# Fitting a nanobody to a RelE/ParE family toxin

How can one binder satisfy a surface that mixes exposed aromatic rings and prolines with charges of both signs? Rings need close nonpolar cover, while charged groups need partners or water. A site on a type II toxin-antitoxin system RelE/ParE family toxin posed this problem for a nanobody (VHH).

Target sequence: MWEVKVGKDVLKRAEKLPPANRKKLLEFIRGLYVTPFPQGFDVVPVKGKKAKKFGKRGVYRVRIGDYRLIYTVNWEDRIISLVELNPRGRAYK

Starting nanobody: EVQLVESGGGVVQPGGSLRLSCVASRIDSDLDFMAWYRQTPGNQRDWLATIDDELDTHYADSVKGRFTVSRDNAKNTVYLQMNSLRPEDTALYYCRDMDNGYWGQGTLVTVSS

Backbone model:
């Protein structure tokens, strides 16, 4: 249904994930083939300059354990691209 | 905090129509990215539709062509027009402020003969 593309940096970081976080990431990716907003994941839009770079086609962030995954949704071509996988910021905020 | 209140739910026969409303009050931030979700017992909430502040809309495949999301910013209201309703559309319908993660309390839609 959706094409899912995984960026090179995301692949590299995924190889280094703890097994539980890697399992959760794979669950999320499997869901993206069906819907841009899989059940059971807290997805929020990414706004501002970064979002406008993609022409408001949708830039989203989701929590995967101790990591944040940023992905884009191209609605016209039905392509989802995983573009960043970063550790979460400090929780003291 | 923003408060979201859904209304317009009810009982309709298959093939019927309903229009849901989501009124935002106590607005202390932008309501740029608004969405509709629904939930059946024992399941997590499913995304249905989004609308942004430029009126771009997107829909889940299950409702595309039958449901239409719209908004009236002067009234701080988001709507979901639901046409060609089916028994599987029976659910509790939620409005969501996606920017801040807030949910309304829900409005019940029952599609039954």
């Amino acid at each position: 249904m959706w094409e899912v593309k995984v960026g090179k940096d995301v692949l590299k970081r995924a190889e280094k994930l703890p097994p539980a976080n890697r399992k959760k990431l794979l669950e999320f990716i499997r869901g993206l083939y069906v819907t841009p907003f899989p059940q059971g994941f807290d997805v929020v839009p990414v706004k501002g300059k970064k979002a406008k770079k993609f022409g408001k086609r949708g830039v989203y962030r989701v929590r995967i354990g101790d990591y944040r995954l940023i992905y884009t949704v191209n609605w016209e071509d039905r392509i989802i691209s995983l573009v960043e996988l970063n550790p979460r910021g400090r929780a003291y905020k | 905090e923003v408060q979201l209140v859904e209304s317009g739910g009810g009982v309709v026969q298959p093939g019927g129509s309903l229009r849901l409303s989501c009124v935002a009050s106590r607005i202390d931030s932008d309501l740029d990215f608004m969405a509709w979700y629904r939930q059946t017992p024992g399941n997590q909430r499913d995304w249905l539709a989004t609308i942004d502040d430029e009126l771009d809309t997107h829909y889940a495949d299950s409702v595309k062509g039958r449901f239409t999301v719209s908004r009236d910013n002067a009234k701080n209201t988001v709507y979901l027009q639901m046409n060609s309703l089916r028994p599987e559309d029976t659910a509790l319908y939620y409005c969501r402020d996606m920017d801040n993660g807030y949910w309304g309390q829900g409005t019940l839609v029952t599609v039954s003969s």

All structures and changes in binding described here were computed, and none was checked by experiment. Residues are numbered sequentially along each chain, not by an antibody scheme.

In the starting model, the binder's Phe33, Trp47, His58 and Met98 covered a patch formed by target Pro36, Phe37, Pro45 and Trp75. Binder Asp32 and Asp99 paired with target Lys47, binder Arg96 with target Asp42, and binder Asp61 with target Arg78. Each round made substitutions in the template, the best binder so far, and only a predicted improvement replaced it.

## 1. Positions 33 and 96

Applied to the starting binder, p.Phe33His + p.Arg96Lys was predicted to be beneficial. In CDR1, His33 kept the contact with target Pro45 and also reached Lys47. In CDR3, Lys96 preserved the salt bridge to target Asp42. The added contact may have helped, though neither substitution was tested alone. This variant became the template.

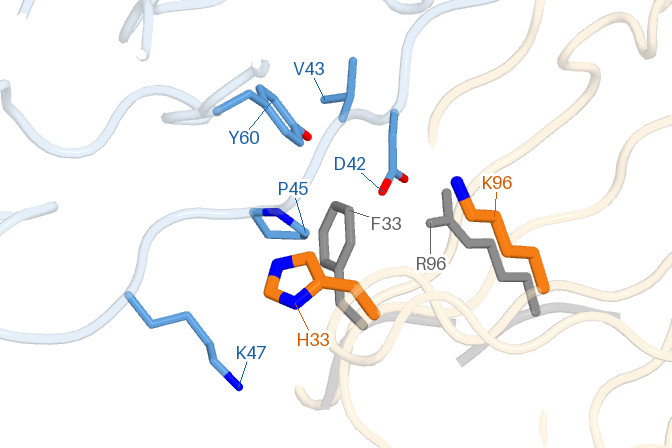
p.Phe33His + p.Arg96Lys near target Asp42, Pro45 and Lys47, with old side chains gray, new ones orange and target residues blue. Each close-up shows one of several predicted models, with close polar atoms joined by dashes; the text follows the consensus of the predictions, so the two can differ.

## 2. Positions 50, 96 and 99

Under p.Thr50Phe + p.Lys96Arg + p.Asp99Gly, the modelled interaction was favoured. In CDR2, Phe50 spanned target Phe37 and Trp75, where threonine had reached only Phe37. Arg96 still paired with target Asp42. Gly99 gave up the salt bridge to target Lys47 and merely grazed Val44 and Pro45. Binder His33 gained packing and a hydrogen bond with target Tyr60, while binder Trp47 left target Pro36. Better aromatic cover plausibly outweighed the losses, and all three substitutions entered the template.

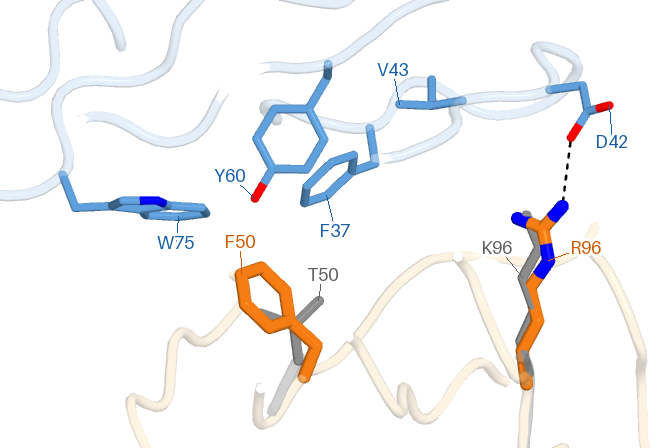
p.Thr50Phe + p.Lys96Arg near target Phe37, Asp42, Tyr60 and Trp75.

## 3. Positions 54, 58 and 99

The p.Glu54Asp + p.His58Tyr + p.Gly99Tyr variant was predicted to reduce affinity. In CDR2, neither acid at 54 held a steady contact, and Tyr58 lay against target Trp75 as histidine had. Tyr99 added packing on target Pro45 and Lys47. These contacts did not explain the decline.

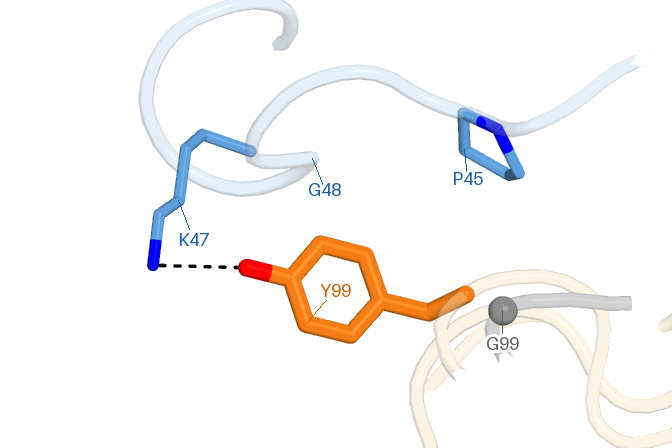
p.Gly99Tyr near target Pro45, Lys47 and Gly48.

## 4. Positions 33, 50 and 58

For p.His33Met + p.Phe50Met + p.His58Phe, the prediction was a major setback. Met33 kept target Pro45 but lost Tyr60, hydrogen bond included, and Met50 kept Phe37 but lost Trp75. Phe58 still met target Trp75. Flexible chains apparently covered this patch less well than rings, despite a new hydrogen bond from binder Arg96 to the target's Val43 backbone.

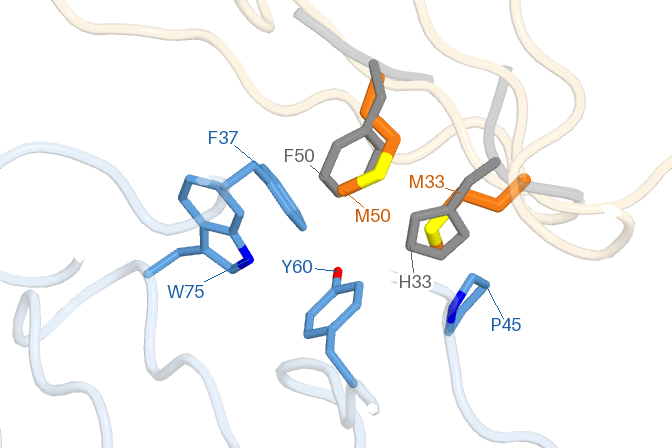
p.Phe50Met + p.His33Met near target Phe37, Pro45, Tyr60 and Trp75.

## 5. Positions 50, 96 and 99

With p.Phe50Leu + p.Arg96Pro + p.Gly99His introduced, binding was expected to weaken sharply. Leu50 reached target Trp75 but not Phe37, and uncharged Pro96 could not pair with Asp42. His99 added packing on target Pro45 and Lys47, which seemingly could not repay those losses.

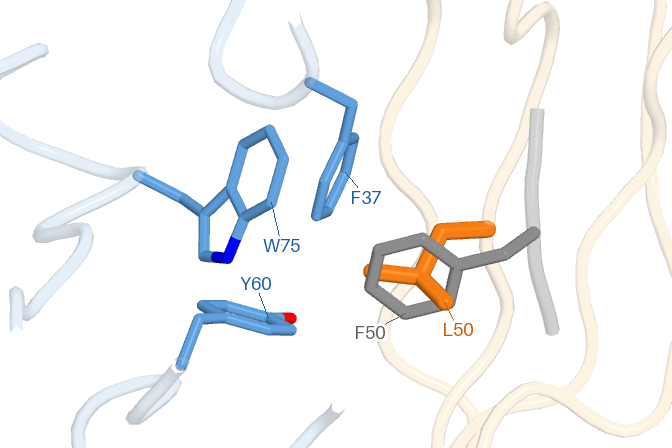
p.Phe50Leu near target Phe37, Tyr60 and Trp75.

## 6. Positions 30 and 50

Against the template, the computed outcome of p.Asp30Asn + p.Phe50Ser was a large loss. Asp30 in CDR1 had only brushed target Lys47, and Asn30 made no lasting contact. Small, polar Ser50 let go of both target Phe37 and Trp75, which seemed the likelier cause.

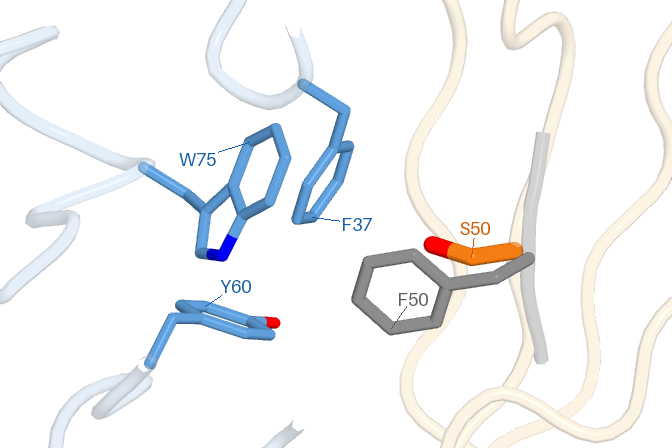
p.Phe50Ser near target Phe37, Tyr60 and Trp75.

## 7. Positions 32, 50 and 96

Here p.Asp32Ser + p.Phe50Trp + p.Arg96Trp was predicted to be strongly detrimental. The variant could not be placed reliably on the target, so its contacts were unknown. It had removed the CDR1 aspartate beside target Lys47 and the partner of target Asp42, and its two bulky indoles may have crowded the interface.

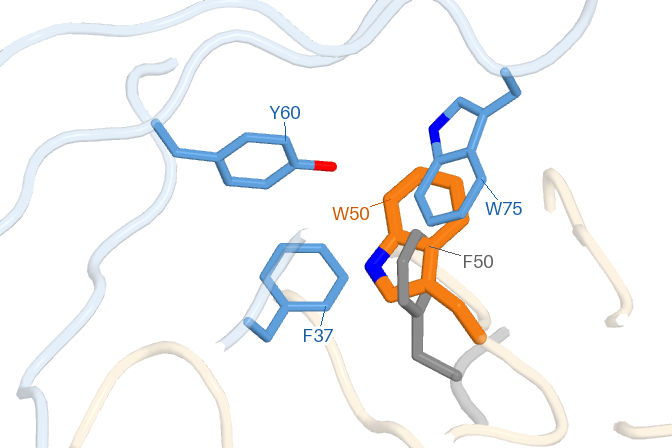
p.Phe50Trp near target Phe37, Tyr60 and Trp75.

## 8. Positions 32, 50 and 96

Under p.Asp32Glu + p.Phe50Ile + p.Arg96Val, the modelled interaction was disfavoured. The longer Glu32 formed a salt bridge with target Lys47, where aspartate had only packed in this template. However, Ile50 lost target Trp75, Val96 lost Asp42, and binder His33 lost its hydrogen bond to target Tyr60. The new ion pair apparently fell short of compensating.

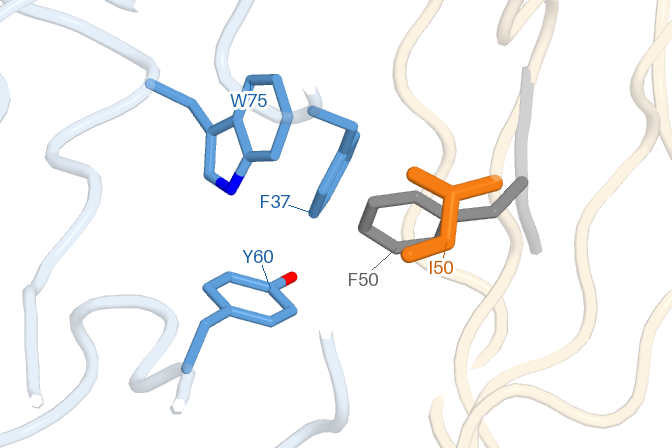
p.Phe50Ile near target Phe37, Tyr60 and Trp75.

## 9. Positions 50, 58 and 99

The p.Phe50Tyr + p.His58Arg + p.Gly99Pro variant lowered predicted affinity greatly. Tyr50 kept both aromatic partners and added a hydrogen bond to target Tyr60, while Arg58 stayed on target Trp75. Pro99 met target Pro45, but binder Met98 lost that contact. Proline may have constrained CDR3, although the contacts left the size of the drop unexplained.

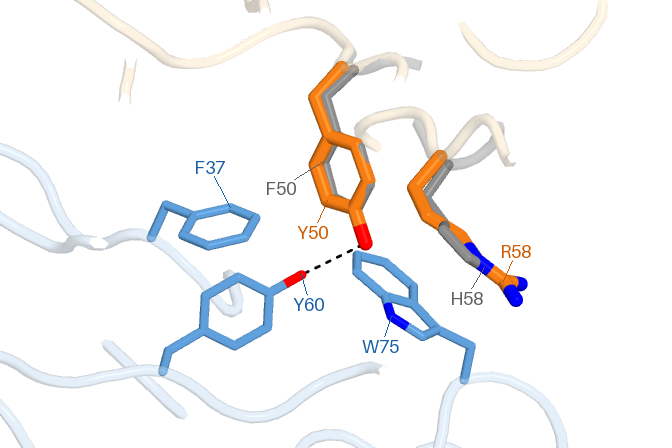
p.Phe50Tyr + p.His58Arg near target Phe37, Tyr60 and Trp75.

## 10. Positions 33, 50 and 96

The forecast for p.His33Phe + p.Phe50Val + p.Arg96Ile was a severe setback. Phe33 touched target Pro45 and Lys47 but not Tyr60. Neither Val50 nor Ile96 held a steady contact, so aromatic packing and the salt bridge to target Asp42 vanished together. That probably outweighed a new hydrogen bond between binder His58 and target Trp75.

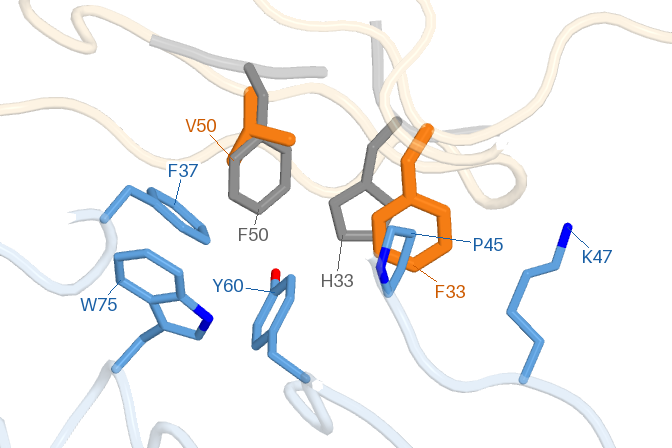
p.His33Phe + p.Phe50Val near target Phe37, Pro45, Lys47, Tyr60 and Trp75.

## 11. Positions 32, 98 and 99

On introducing p.Asp32Tyr + p.Met98Glu + p.Gly99Asp, binding was expected to become far weaker. No dependable complex emerged. In the template, CDR3's Met98 had rested on target Phe37 and Pro45, and a carboxylate would presumably be costly to bury against such nonpolar partners.

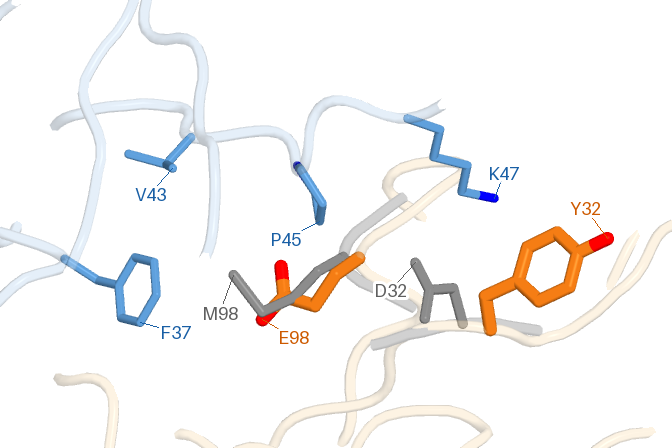
p.Met98Glu + p.Asp32Tyr, overlaid on the template's pose, near target Phe37, Val43, Pro45 and Lys47.

## 12. Positions 33, 50 and 58

Relative to the template, p.His33Arg + p.Phe50Met + p.His58Val gave a heavy predicted loss, with no trustworthy binding pose. The variant lacked the binder rings that had faced target Pro45, Tyr60, Phe37 and Trp75. Arg33 might also have brought positive charge too near target Lys47.

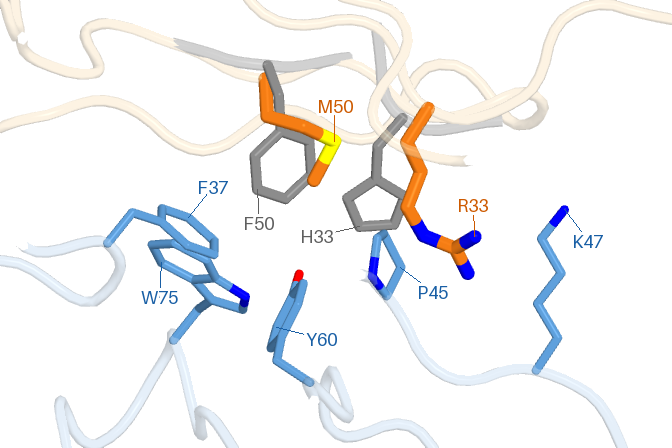
p.His33Arg + p.Phe50Met, overlaid on the template's pose, near target Phe37, Pro45, Lys47, Tyr60 and Trp75.

## 13. Positions 32, 33 and 50

Applied to the template, p.Asp32Tyr + p.His33Val + p.Phe50Trp was computed to be very harmful. The binder's placement was again uncertain. Valine could not reproduce histidine's hydrogen bond to target Tyr60, and tryptophan may have been too large for the space beside target Phe37 and Trp75.

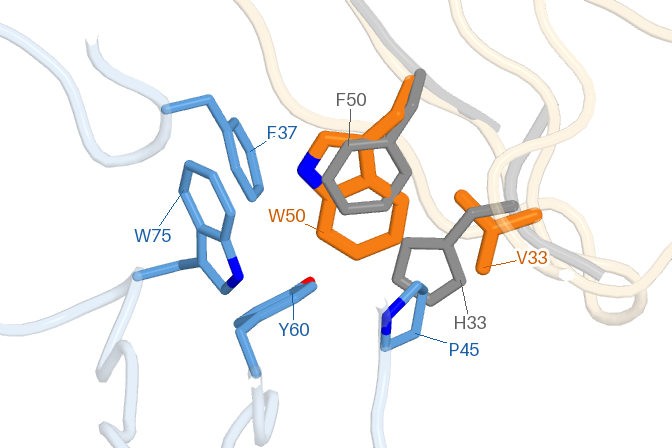
p.Phe50Trp + p.His33Val, overlaid on the template's pose, near target Phe37, Pro45, Tyr60 and Trp75.

## 14. Positions 33, 50 and 55

Under p.His33Met + p.Phe50Thr + p.Leu55Gly, the predicted interaction was strongly disfavoured. Met33 packed on target Pro45 and Tyr60 without the hydrogen bond, and Thr50 retained only Phe37. CDR2 position 55 had no stable contact before or after. As in round 4, losing the rings at both 33 and 50 appeared costly.

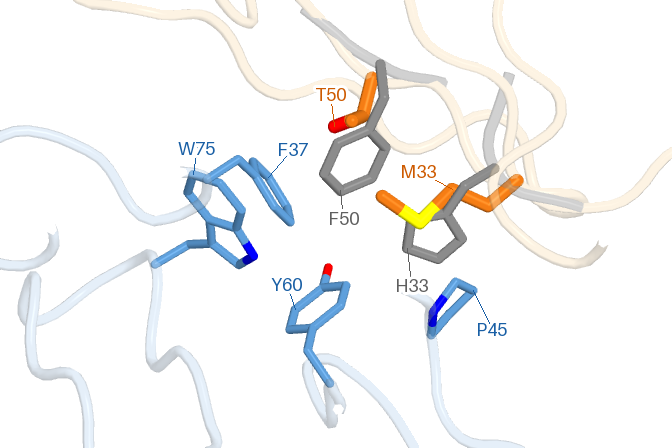
p.His33Met + p.Phe50Thr near target Phe37, Pro45, Tyr60 and Trp75.

## 15. Positions 32 and 98

The p.Asp32Gly + p.Met98Ala variant was expected to reduce affinity steeply, and it yielded no credible pose. Glycine removed the side chain that had rested on target Lys47. Alanine was probably too short to replace methionine against target Phe37 and Pro45.

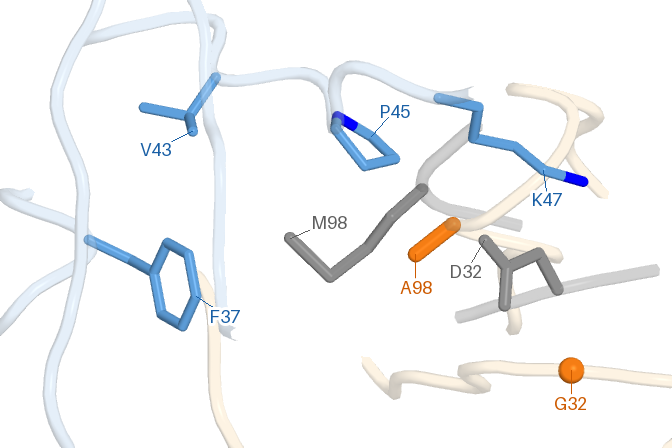
p.Met98Ala + p.Asp32Gly, overlaid on the template's pose, near target Phe37, Val43, Pro45 and Lys47.

## 16. Positions 33, 50 and 98

In summary, p.His33Tyr + p.Phe50Ile + p.Met98His was a large predicted setback. No binding arrangement was convincing. All three positions had covered the target's Phe37 and Pro45 patch, and rigid, polar histidine may have been a poor substitute for pliable methionine.

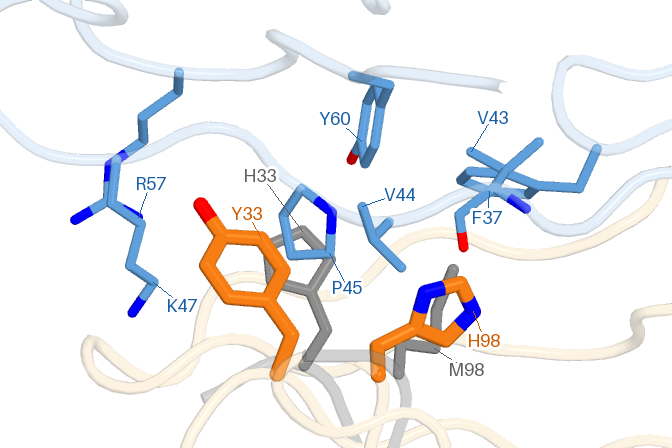
p.Met98His + p.His33Tyr near target Phe37, Val43, Pro45 and Tyr60.

## 17. Positions 32, 58 and 98

With p.Asp32Trp + p.His58Phe + p.Met98Val, binding was predicted to weaken greatly, and the pose remained unresolved. The original residues had met target Lys47, Trp75 and the Phe37 and Pro45 patch, respectively. Valine kept position 98 nonpolar, so reach or shape might also matter there, although the accompanying substitutions prevented a firm conclusion.

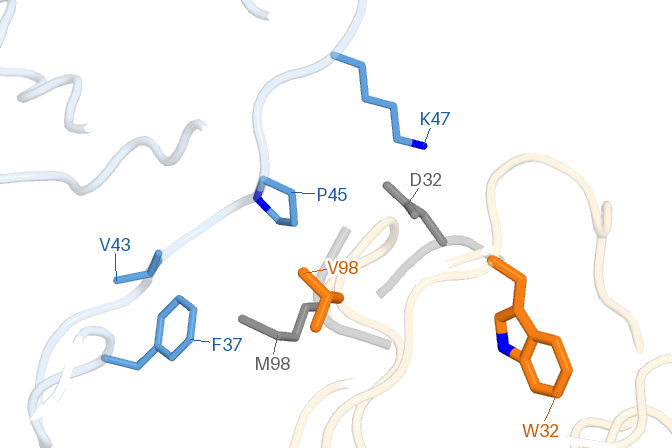
p.Met98Val + p.Asp32Trp, overlaid on the template's pose, near target Phe37, Val43, Pro45 and Lys47.

## 18. Positions 32, 33 and 50

Compared with the template, the computed outcome of p.Asp32Gly + p.His33Phe + p.Phe50Thr was a gain. The binder shifted on the target. Gly32 left target Lys47 and Thr50 kept only Phe37, but Phe33 traded histidine's hydrogen bond for broad packing across target Phe37, Val43, Val44, Pro45 and Tyr60. Binder Asp46 left target Gln39 and binder Met98 left Pro45, while framework Tyr37 and Arg45 engaged Gln39.

Each substitution had appeared in a losing combination (rounds 15, 10 and 14), so the benefit seemed to depend on context. Smaller neighbours may have allowed Phe33 to settle more deeply. This variant became the template.

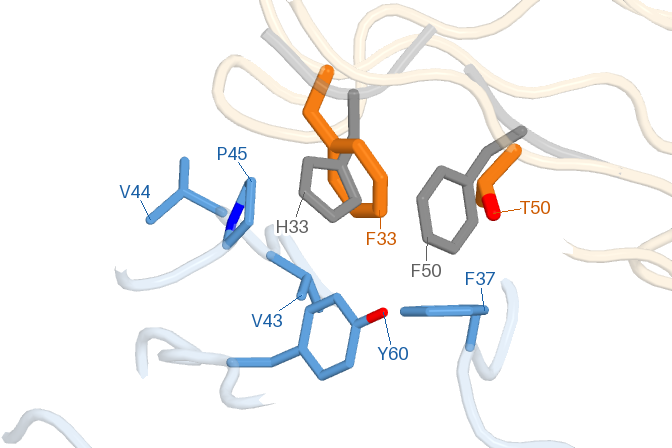
p.His33Phe + p.Phe50Thr, with the previous binder overlaid on the new pose, near target Phe37, Val43, Val44, Pro45 and Tyr60.

## The resulting design

Round 18 gave the best design overall, with a confidently modelled interface and far better predicted binding than the start. Positions 33, 50 and 96 had all reverted, leaving only p.Asp32Gly + p.Asp99Gly. Both original partners of target Lys47 were thus gone, and CDR2 acids had taken their place.

Final sequence: EVQLVESGGGVVQPGGSLRLSCVASRIDSDLGFMAWYRQTPGNQRDWLATIDDELDTHYADSVKGRFTVSRDNAKNTVYLQMNSLRPEDTALYYCRDMGNGYWGQGTLVTVSS

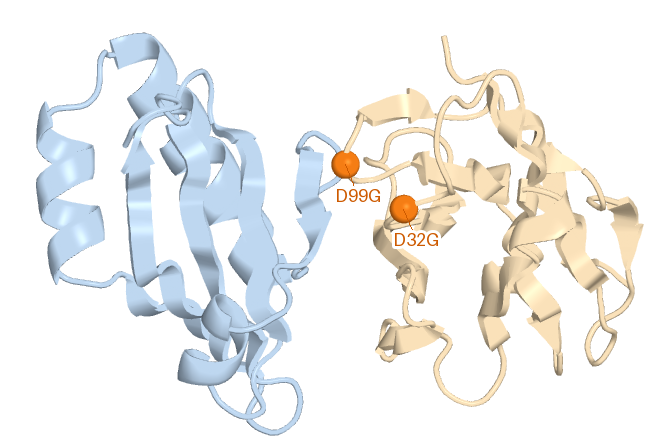
The whole final complex, with the target pale blue, the binder pale orange and side chains differing from the start as orange spheres.

## What this target wants from a binder

The predictions favoured nonpolar cover around target Phe37, Val43 and Pro45, supplied by an aromatic ring at binder position 33 and a long, flexible methionine at 98. Position 50 depended on its neighbours: phenylalanine suited the His33 template, whereas threonine sufficed beside Phe33 and Gly32. Binder Trp47 and His58 covered target Trp75, and framework Tyr37, Gln44, Arg45 and Trp103 surrounded target Gln39.

They also favoured matched charges, with a basic residue at 96 for target Asp42, Asp61 for target Arg78, and Asp52, Glu54 and Asp56 for target Lys47. Glycine suited 32 and 99 in the best model, where binder Met98 and Gly99 formed backbone hydrogen bonds with target Val43.

The predictions argued against replacing Met98, removing the charge at 96, losing the rings at both 33 and 50, or adding bulk at 32 or 99. Because substitutions were always tested in groups, these remained inferences about individual positions.